# Mutating a minibinder against an EcoEI R protein C-terminal domain

Our starting design was a 91-residue minibinder, set with three helices against a largely helical target, the EcoEI R protein C-terminal domain-containing protein from Eubacteriales.

Target sequence: MLYKYSDLAQQVLQTLLERYMNDGIRDIADTKILEQKEFQHFGSPMKIAKLFGSRAAYLQAVKELQDELYSA

Starting design: SKEHVENLRQFLKRKAEIYEKQYGPGGDVRYYKRMIKKLNEGLKRLDKRIKEVEKSDLSEKEKKKIIRRIRHKAAILRILRKIVKELLKEE

Modelled complex:
């Protein structure tokens, strides 16, 4: 699952997981999370989405991460 | 499921390997300990949120729905903590 993404895209997903662990009930699929300090070095939310190829591909990758969490 | 647990284990292990390359021997141990601290803090925040919901003006039906969602996330965090603790013991 994770290994099919570029190193930088993997780091975005890992940062989302770390926020999930620490951020209580916040929804990691809410793209406003990408405006937070931990994501600034990746660039804008649009630039982050381009790491996955598109906004839709980014949202699908986040959904896959959420599905792993909820299915564990 | 064990398949999903194994996927999450590999996800966390790869991040720990990055830390070990950056900090040298023991970097992965530092990463796992940091994640346990974050998970413990997250679990405390979820417990605090449950108490806030119990004190709120919401109906009992709405309280039960919200608390069930919070408890489900807490269960996921406990699974992640168990995974990280197991990875830490392997080091």
């Amino acid at each position: 699952m994770l290994y099919k993404y570029s190193d930088l895209a993997q780091q975005v997903l890992q940062t989302l997981l770390e926020r999930y662990m620490n951020d209580g009930i916040r929804d990691i699929a809410d793209t406003k999370i990408l405006e937070q300090k931990e994501f600034q070095h990746f660039g804008s939310p649009m630039k982050i989405a381009k790491l996955f190829g598109s906004r839709a591909a980014y949202l699908q990758a986040v959904k896959e991460l959420q599905d792993e969490l909820y299915s564990a | 499921s064990k398949e999903h647990v194994e996927n999450l284990r590999q996800f966390l292990k790869r991040k720990a390997e990055i830390y070990e390359k950056q900090y040298g021997p023991g970097g992965d141990v530092r990463y796992y300990k940091r994640m346990i601290k974050k998970l413990n803090e997250g679990l405390k925040r979820l417990d605090k949120r449950i108490k806030e919901v119990e004190k709120s003006d919401l109906s009992e039906k709405e309280k039960k729905k919200i608390i069930r969602r919070i408890r489900h996330k807490a269960a996921i965090l406990r699974i992640l903590r168990k995974i990280v603790k197991e990875l830490l013991k392997e080091e």

The binder's first helix lay across target Leu2, Leu13, Gln14, Leu17 and Glu68. Its second ran past target Glu18, Met21 and Asn22, and its third covered target Tyr20, Leu69 and Tyr70.

All structures and outcomes here are computed, so experiments might tell a different story. Each mutant was built from the best design so far, the reference, and compared with it.

## 1. F11E and L80F

Together, F11E and L80F made binding far less likely, by the model. Binder Phe11 had nestled among target Leu2, Leu13, Gln14 and Leu17, and binder Leu80 against target Met21 and Leu69. The mutant could not be placed reliably. Burying a charge or crowding in a ring could each be responsible.

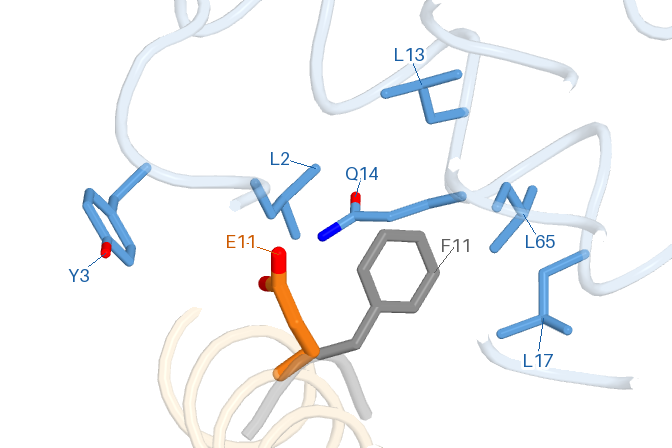
F11E, overlaid on the earlier pose near target Leu2, Leu13 and Leu17, with the old side chain gray, the new one orange and target residues blue. Only one of the repeated predictions is pictured each time, with dashes for its possible hydrogen bonds; only those that persist from model to model count as bonds in the text.

## 2. K73L and L80F

K73L with L80F was computed to be strongly unfavorable, leaving the complex uncertain. Binder Lys73 had hydrogen-bonded to the backbone of target Tyr20 and Gly24, which a leucine side chain cannot do. With L80F present again, though, we cannot assign the blame.

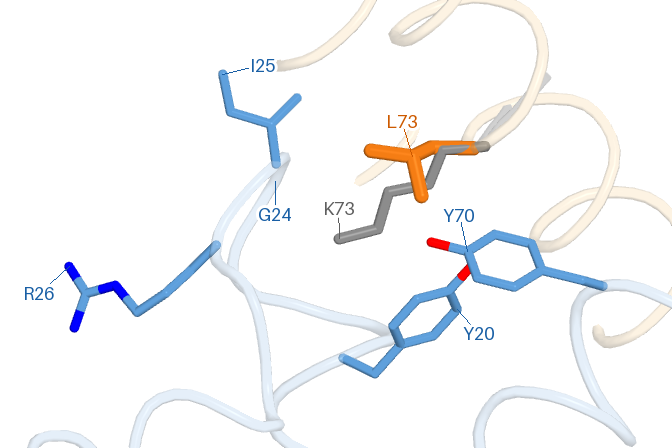
K73L, overlaid on the earlier pose beside target Tyr20 and Gly24.

## 3. F11S

F11S alone was much less likely to bind, by the model, and gave no dependable binding arrangement. Serine is small and polar, so it presumably left bare the target leucines that the ring had covered. This single mutation showed how much the prediction relied on binder Phe11.

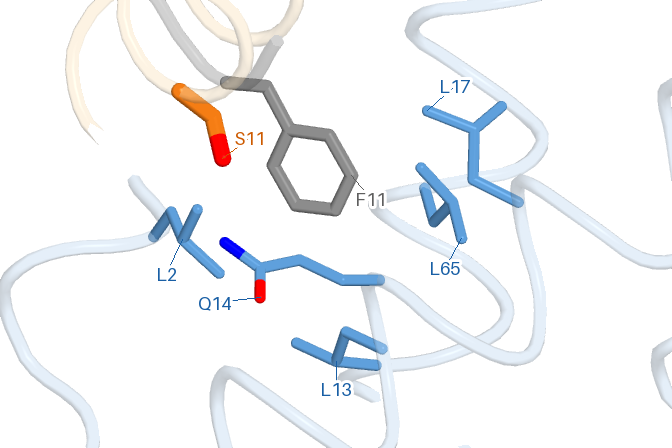
F11S, overlaid on the earlier pose among target Leu2, Leu13 and Leu17.

## 4. L46F

The L46F mutation was computed to be unfavorable. Binder Leu46 had rested against target Gly24, whereas phenylalanine found no lasting partner. Binder Lys73 also lost its packing with target Tyr20 and its hydrogen bond to target Gly24, suggesting that the ring disturbed the fit around this loop.

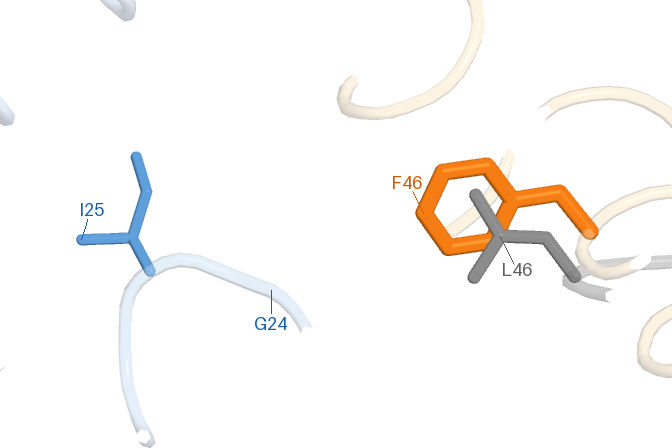
L46F near target Gly24 and Ile25.

## 5. L8Y and M35H

With L8Y and M35H, the modelled likelihood of binding fell sharply. Binder Leu8 had leaned on target Glu68 and Leu69, and binder Met35 on target Glu18. Both gave way to stiffer, more polar rings that may have fitted poorly, but no trustworthy pose emerged to tell us.

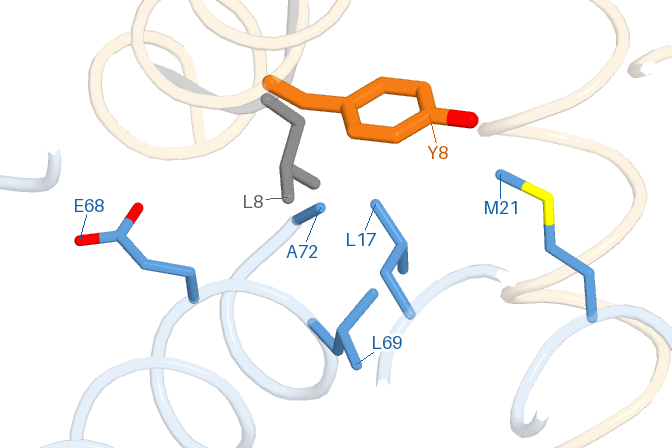
L8Y, overlaid on the earlier pose near target Glu68 and Leu69.

## 6. Y31F

Y31F was computed to be highly unfavorable. The mutation removed only a hydroxyl from binder Tyr31, which had just grazed target Glu18, yet the binder's placement became uncertain. So faint a contact does not explain the effect.

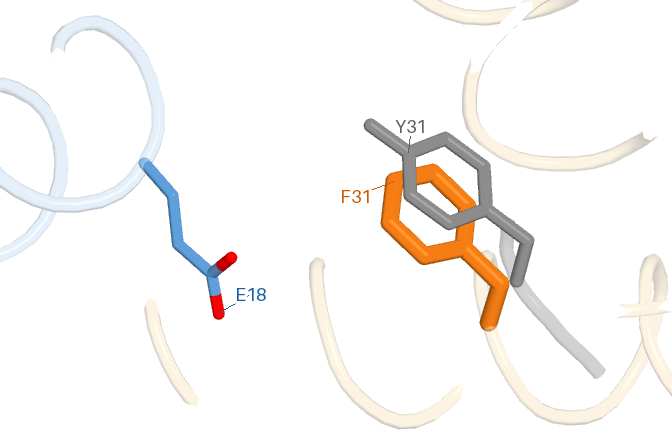
Y31F beside target Glu18.

## 7. F11Y and L46Y

The mutant carrying F11Y and L46Y was far less likely to bind, by the model, and had no well-defined pose. One tyrosine brought a hydroxyl toward the target's leucine patch. The other put a ring near target Gly24, where phenylalanine had already fared poorly. Either could have hurt.

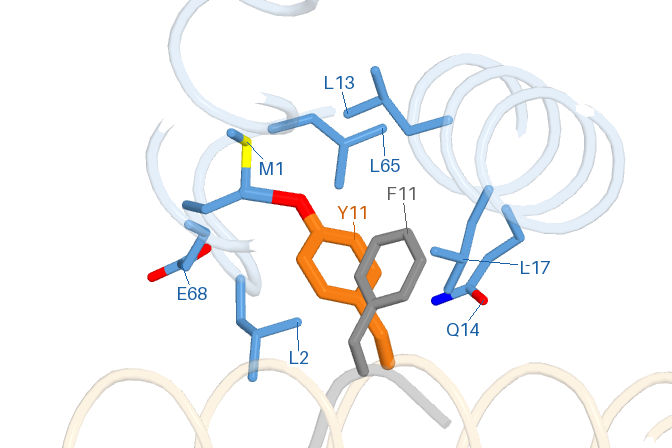
F11Y with target Leu2, Leu13, Leu17 and Leu65.

## 8. E41P

E41P was very unfavorable in the calculation, which yielded no reliable complex. Binder Glu41 had only brushed target Asn22, so the likelier cause was structural. Proline lacks the backbone amide hydrogen that a helix needs, and may have distorted the binder's second helix.

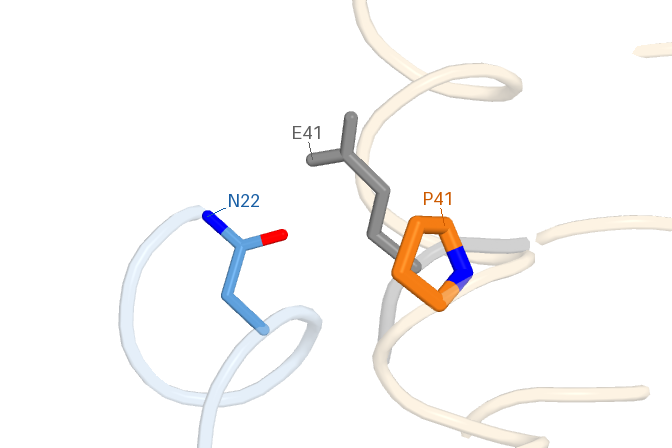
E41P near target Asn22.

## 9. A75K

A75K made the design more likely to bind, by the model, and this mutant became the reference. Neither alanine nor lysine at this third-helix position kept in contact with the target, so the benefit seemed indirect.

Elsewhere, binder Lys15 gained a salt bridge to target Glu18, binder Tyr31 settled against that same glutamate, and binder Lys73 hydrogen-bonded to the backbone of target Ile25. Binder Leu46 left target Gly24. The contacts do not reveal how the lysine prompted these shifts.

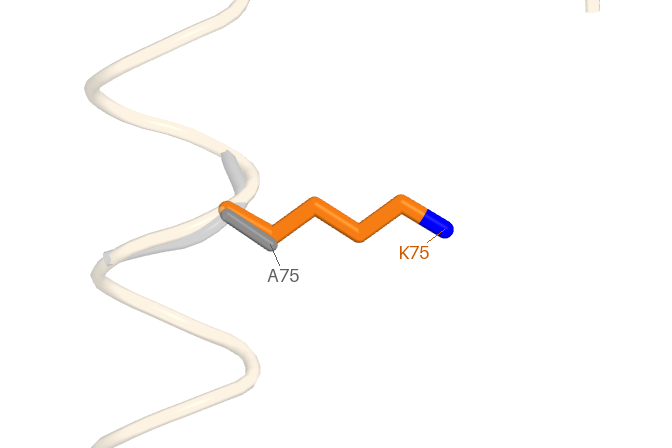
A75K, with no target residue close enough to draw.

## 10. I76A and L80R

Combining I76A and L80R was computed to be severely unfavorable, and the model could not settle on a pose. Binder Ile76 had touched target Tyr20, Leu69 and Tyr70, with binder Leu80 also against target Leu69. Shrinking one side chain and charging the other probably spoiled this hydrophobic cluster, in unknown shares.

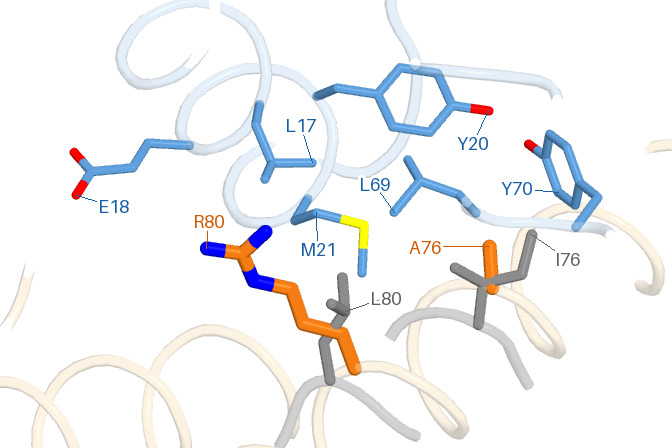
I76A and L80R around target Tyr20, Leu69 and Tyr70.

## 11. K38D

K38D lowered the modelled likelihood of binding. In the reference, binder Lys38 lay against target Asn22. The shorter aspartate scarcely reached target Met21 and Asn22, and binder Arg45 lost a hydrogen bond to that asparagine. A negative charge near target Glu18 may have added repulsion.

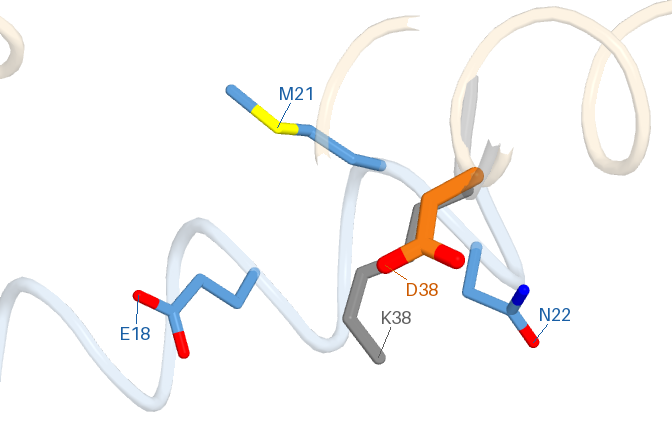
K38D near target Glu18, Met21 and Asn22.

## 12. N7F

The N7F mutant was far less likely to bind, by the model. Binder Asn7 had hydrogen-bonded to target Glu68, while phenylalanine could only press against it and target Met1.

Binder Phe11 gained contact with target Leu65, but binder His4 lost its own hydrogen bond to target Glu68, and binder Val5 and Leu8 slipped from target Ala72 and Glu68, respectively. The new packing apparently could not replace the polar network.

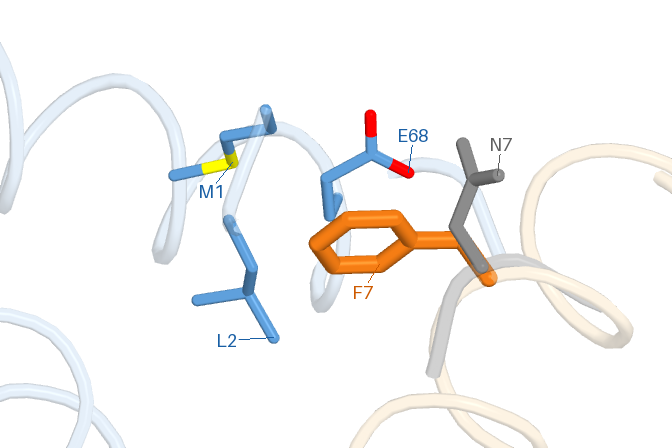
N7F with target Met1, Leu2 and Glu68.

## 13. L77V

L77V came out as strongly unfavorable in the computation. Binder Leu77 had reached target Tyr20 and Met21, but valine, one carbon smaller, hardly met the tyrosine. Binder Leu80 picked up target Met21 and binder Leu46 regained target Gly24, while binder Arg45 lost a hydrogen bond to target Asn22. Leucine's reach seemed to matter.

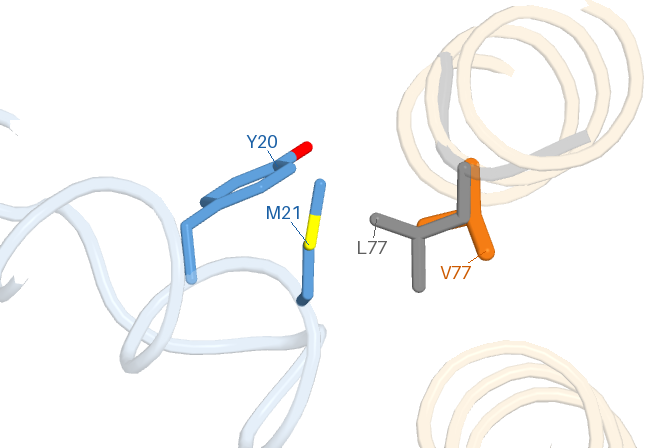
L77V facing target Tyr20 and Met21.

## 14. L46I and R49V

L46I with R49V left the predicted likelihood of binding essentially unchanged, so the reference stayed. Both original residues had touched target Ile25. The valine still did, whereas the isoleucine only skimmed target Gly24. Binder Lys38 gained a backbone hydrogen bond with target Asn22, and binder Lys73 lost its bond to target Ile25, perhaps an even trade.

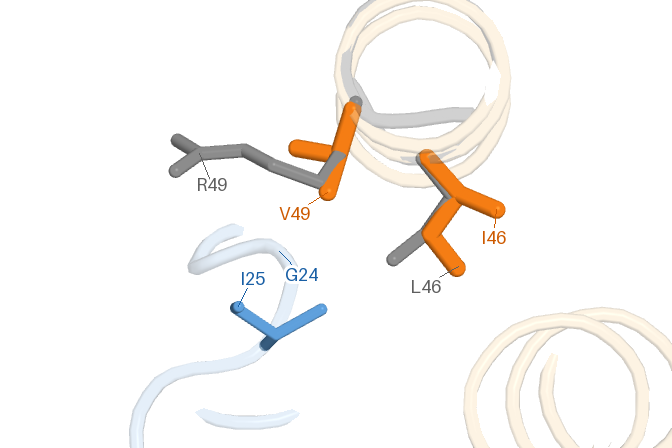
L46I and R49V beside target Gly24 and Ile25.

## 15. L8F and R45Y

By the model, L8F and R45Y made binding much less likely, with no credible placement. Binder Arg45 had hydrogen-bonded to both the backbone and side chain of target Asn22, which tyrosine would struggle to match. A ring at binder position 8 might also have crowded target Glu68 and Leu69, although that was never tested alone.

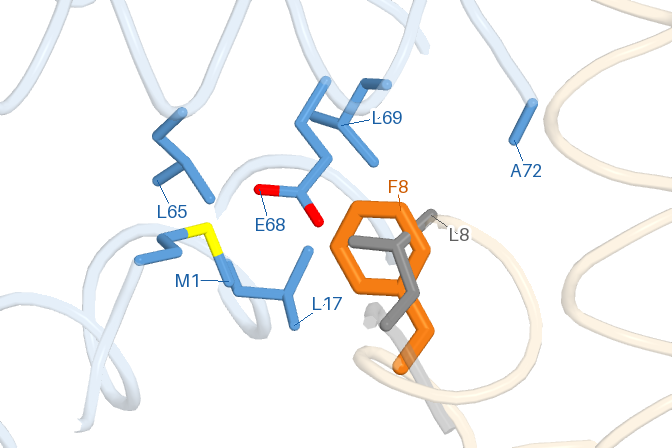
L8F near target Leu65, Glu68 and Leu69.

## 16. G42V

G42V was computed to be unfavorable. Binder Gly42 had made only glancing contact with target Met21 and Asn22. Valine pressed against the asparagine, and binder Leu80 gained target Met21, but binder Arg45 and Lys73 lost hydrogen bonds to target Asn22 and Ile25, respectively. The branched side chain may have been too bulky here.

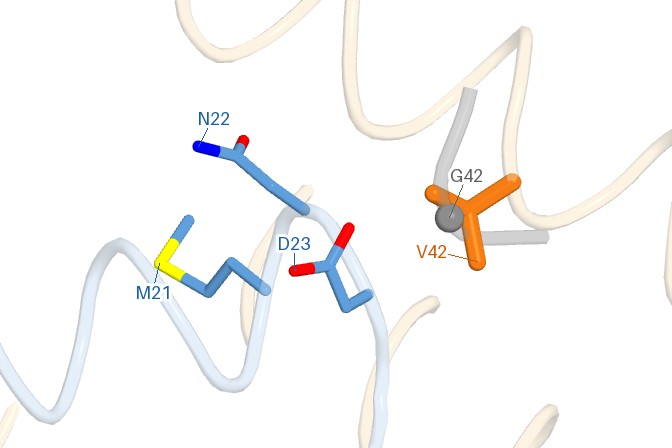
G42V beside target Met21, Asn22 and Asp23.

## 17. H4E and R14K

The pair H4E and R14K greatly reduced the modelled chance of binding and left the pose unresolved. Binder His4 had hydrogen-bonded to target Glu68, which another glutamate would tend to repel. Binder Arg14 had lain against target Tyr3 and hydrogen-bonded to target Gln10, and lysine offers fewer bonding options. Either loss was plausible.

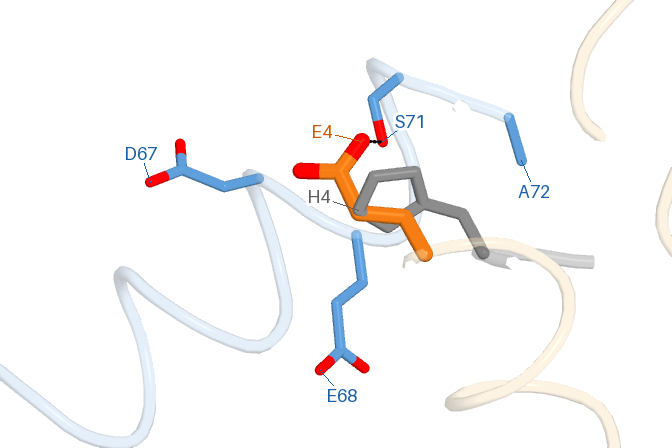
H4E near target Glu68, Ser71 and Ala72.

## 18. K15L

K15L was computed to be favorable and gave us a new reference. Binder Lys15 had touched target Gln14 and formed a salt bridge with target Glu18. Leucine gave up the bridge and fitted against target Gln10 and Gln14, whose side chains have nonpolar stems.

The first helix appeared to reseat. Binder Arg14 gained hydrogen bonds to the backbone of target Tyr3 and Tyr5, and binder Phe11 exchanged target Gln14 and Leu17 for Leu65. Binder Leu12 also left target Leu17. The new fit presumably outweighed these losses.

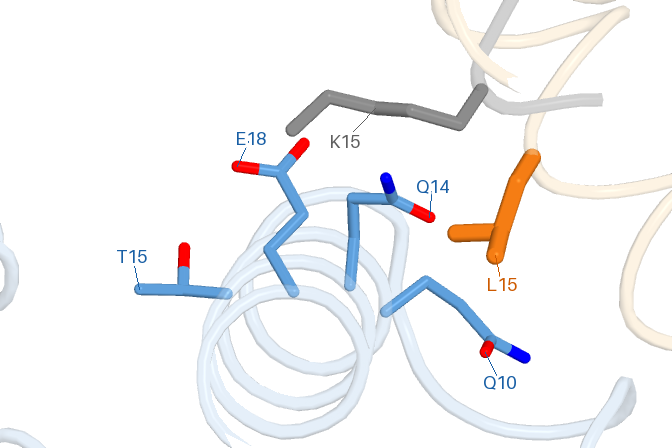
K15L with target Gln10, Gln14 and Glu18.

## 19. I18V and G42A

With I18V and G42A, the mutant was more likely to bind, by the model, and replaced the reference. Binder Val18 kept isoleucine's contacts with target Asp7, Gln10 and Gln11. Binder Ala42 sat against target Met21, which glycine had only brushed, while binder Val5 lost target Ala72. Alanine favors helices and may have filled a gap too small for valine, but neither mutation was isolated.

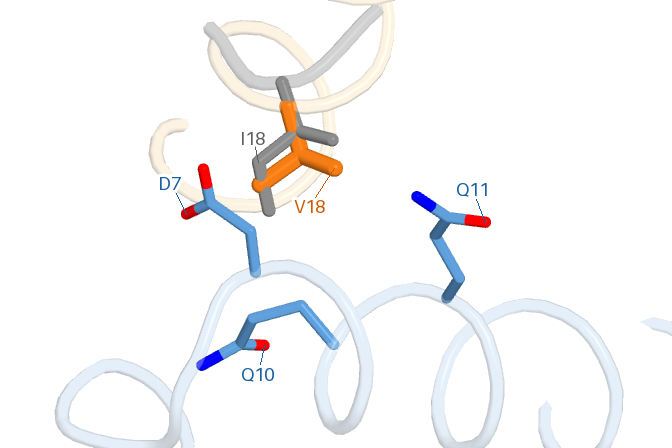
I18V against target Asp7, Gln10 and Gln11.

## What this target wants from a binder

The best design carried A75K, K15L, I18V and G42A. By the model, it was far more likely to bind than the start, and its interface was predicted with confidence.

Final design: SKEHVENLRQFLKRLAEVYEKQYGPGGDVRYYKRMIKKLNEALKRLDKRIKEVEKSDLSEKEKKKIIRRIRHKAKILRILRKIVKELLKEE

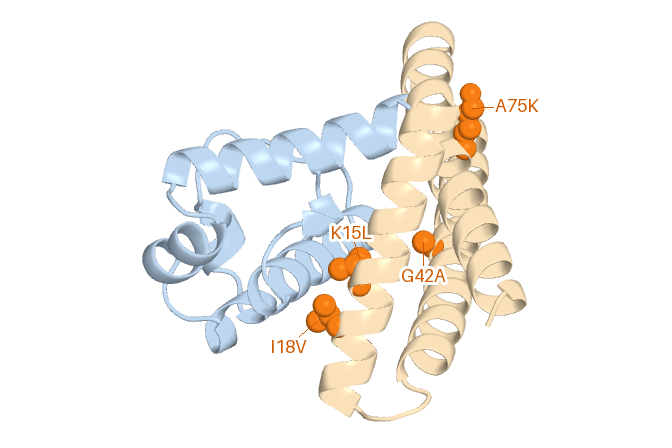
The final complex, with the target pale blue, the binder pale orange and side chains that differ from the start as orange spheres.

The predictions favored a closely fitted hydrophobic center. Binder Phe11 covered target Leu2, Leu13 and Leu65, and binder Leu15 met target Gln10 and Gln14. On the third helix, binder Ile76, Leu77 and Leu80 together covered target Tyr20, Leu69 and Tyr70. Small Ala42 on the binder accompanied a good fit at target Met21.

Around that center, the predictions favored polar partners: binder His4 and Asn7 for target Glu68, binder Arg45 for target Asn22, and binder Arg14 and Lys73 for the target's backbone. Of these, only Asn7 was mutated alone. They also favored keeping binder Tyr31, which finally hydrogen-bonded to target Gln14, along with Lys38 and the indirectly helpful Lys75.

On the binder, the predictions argued against shrinking Phe11 or Leu77, rings at positions 7 and 46, aspartate at 38, valine at 42, and proline within the second helix.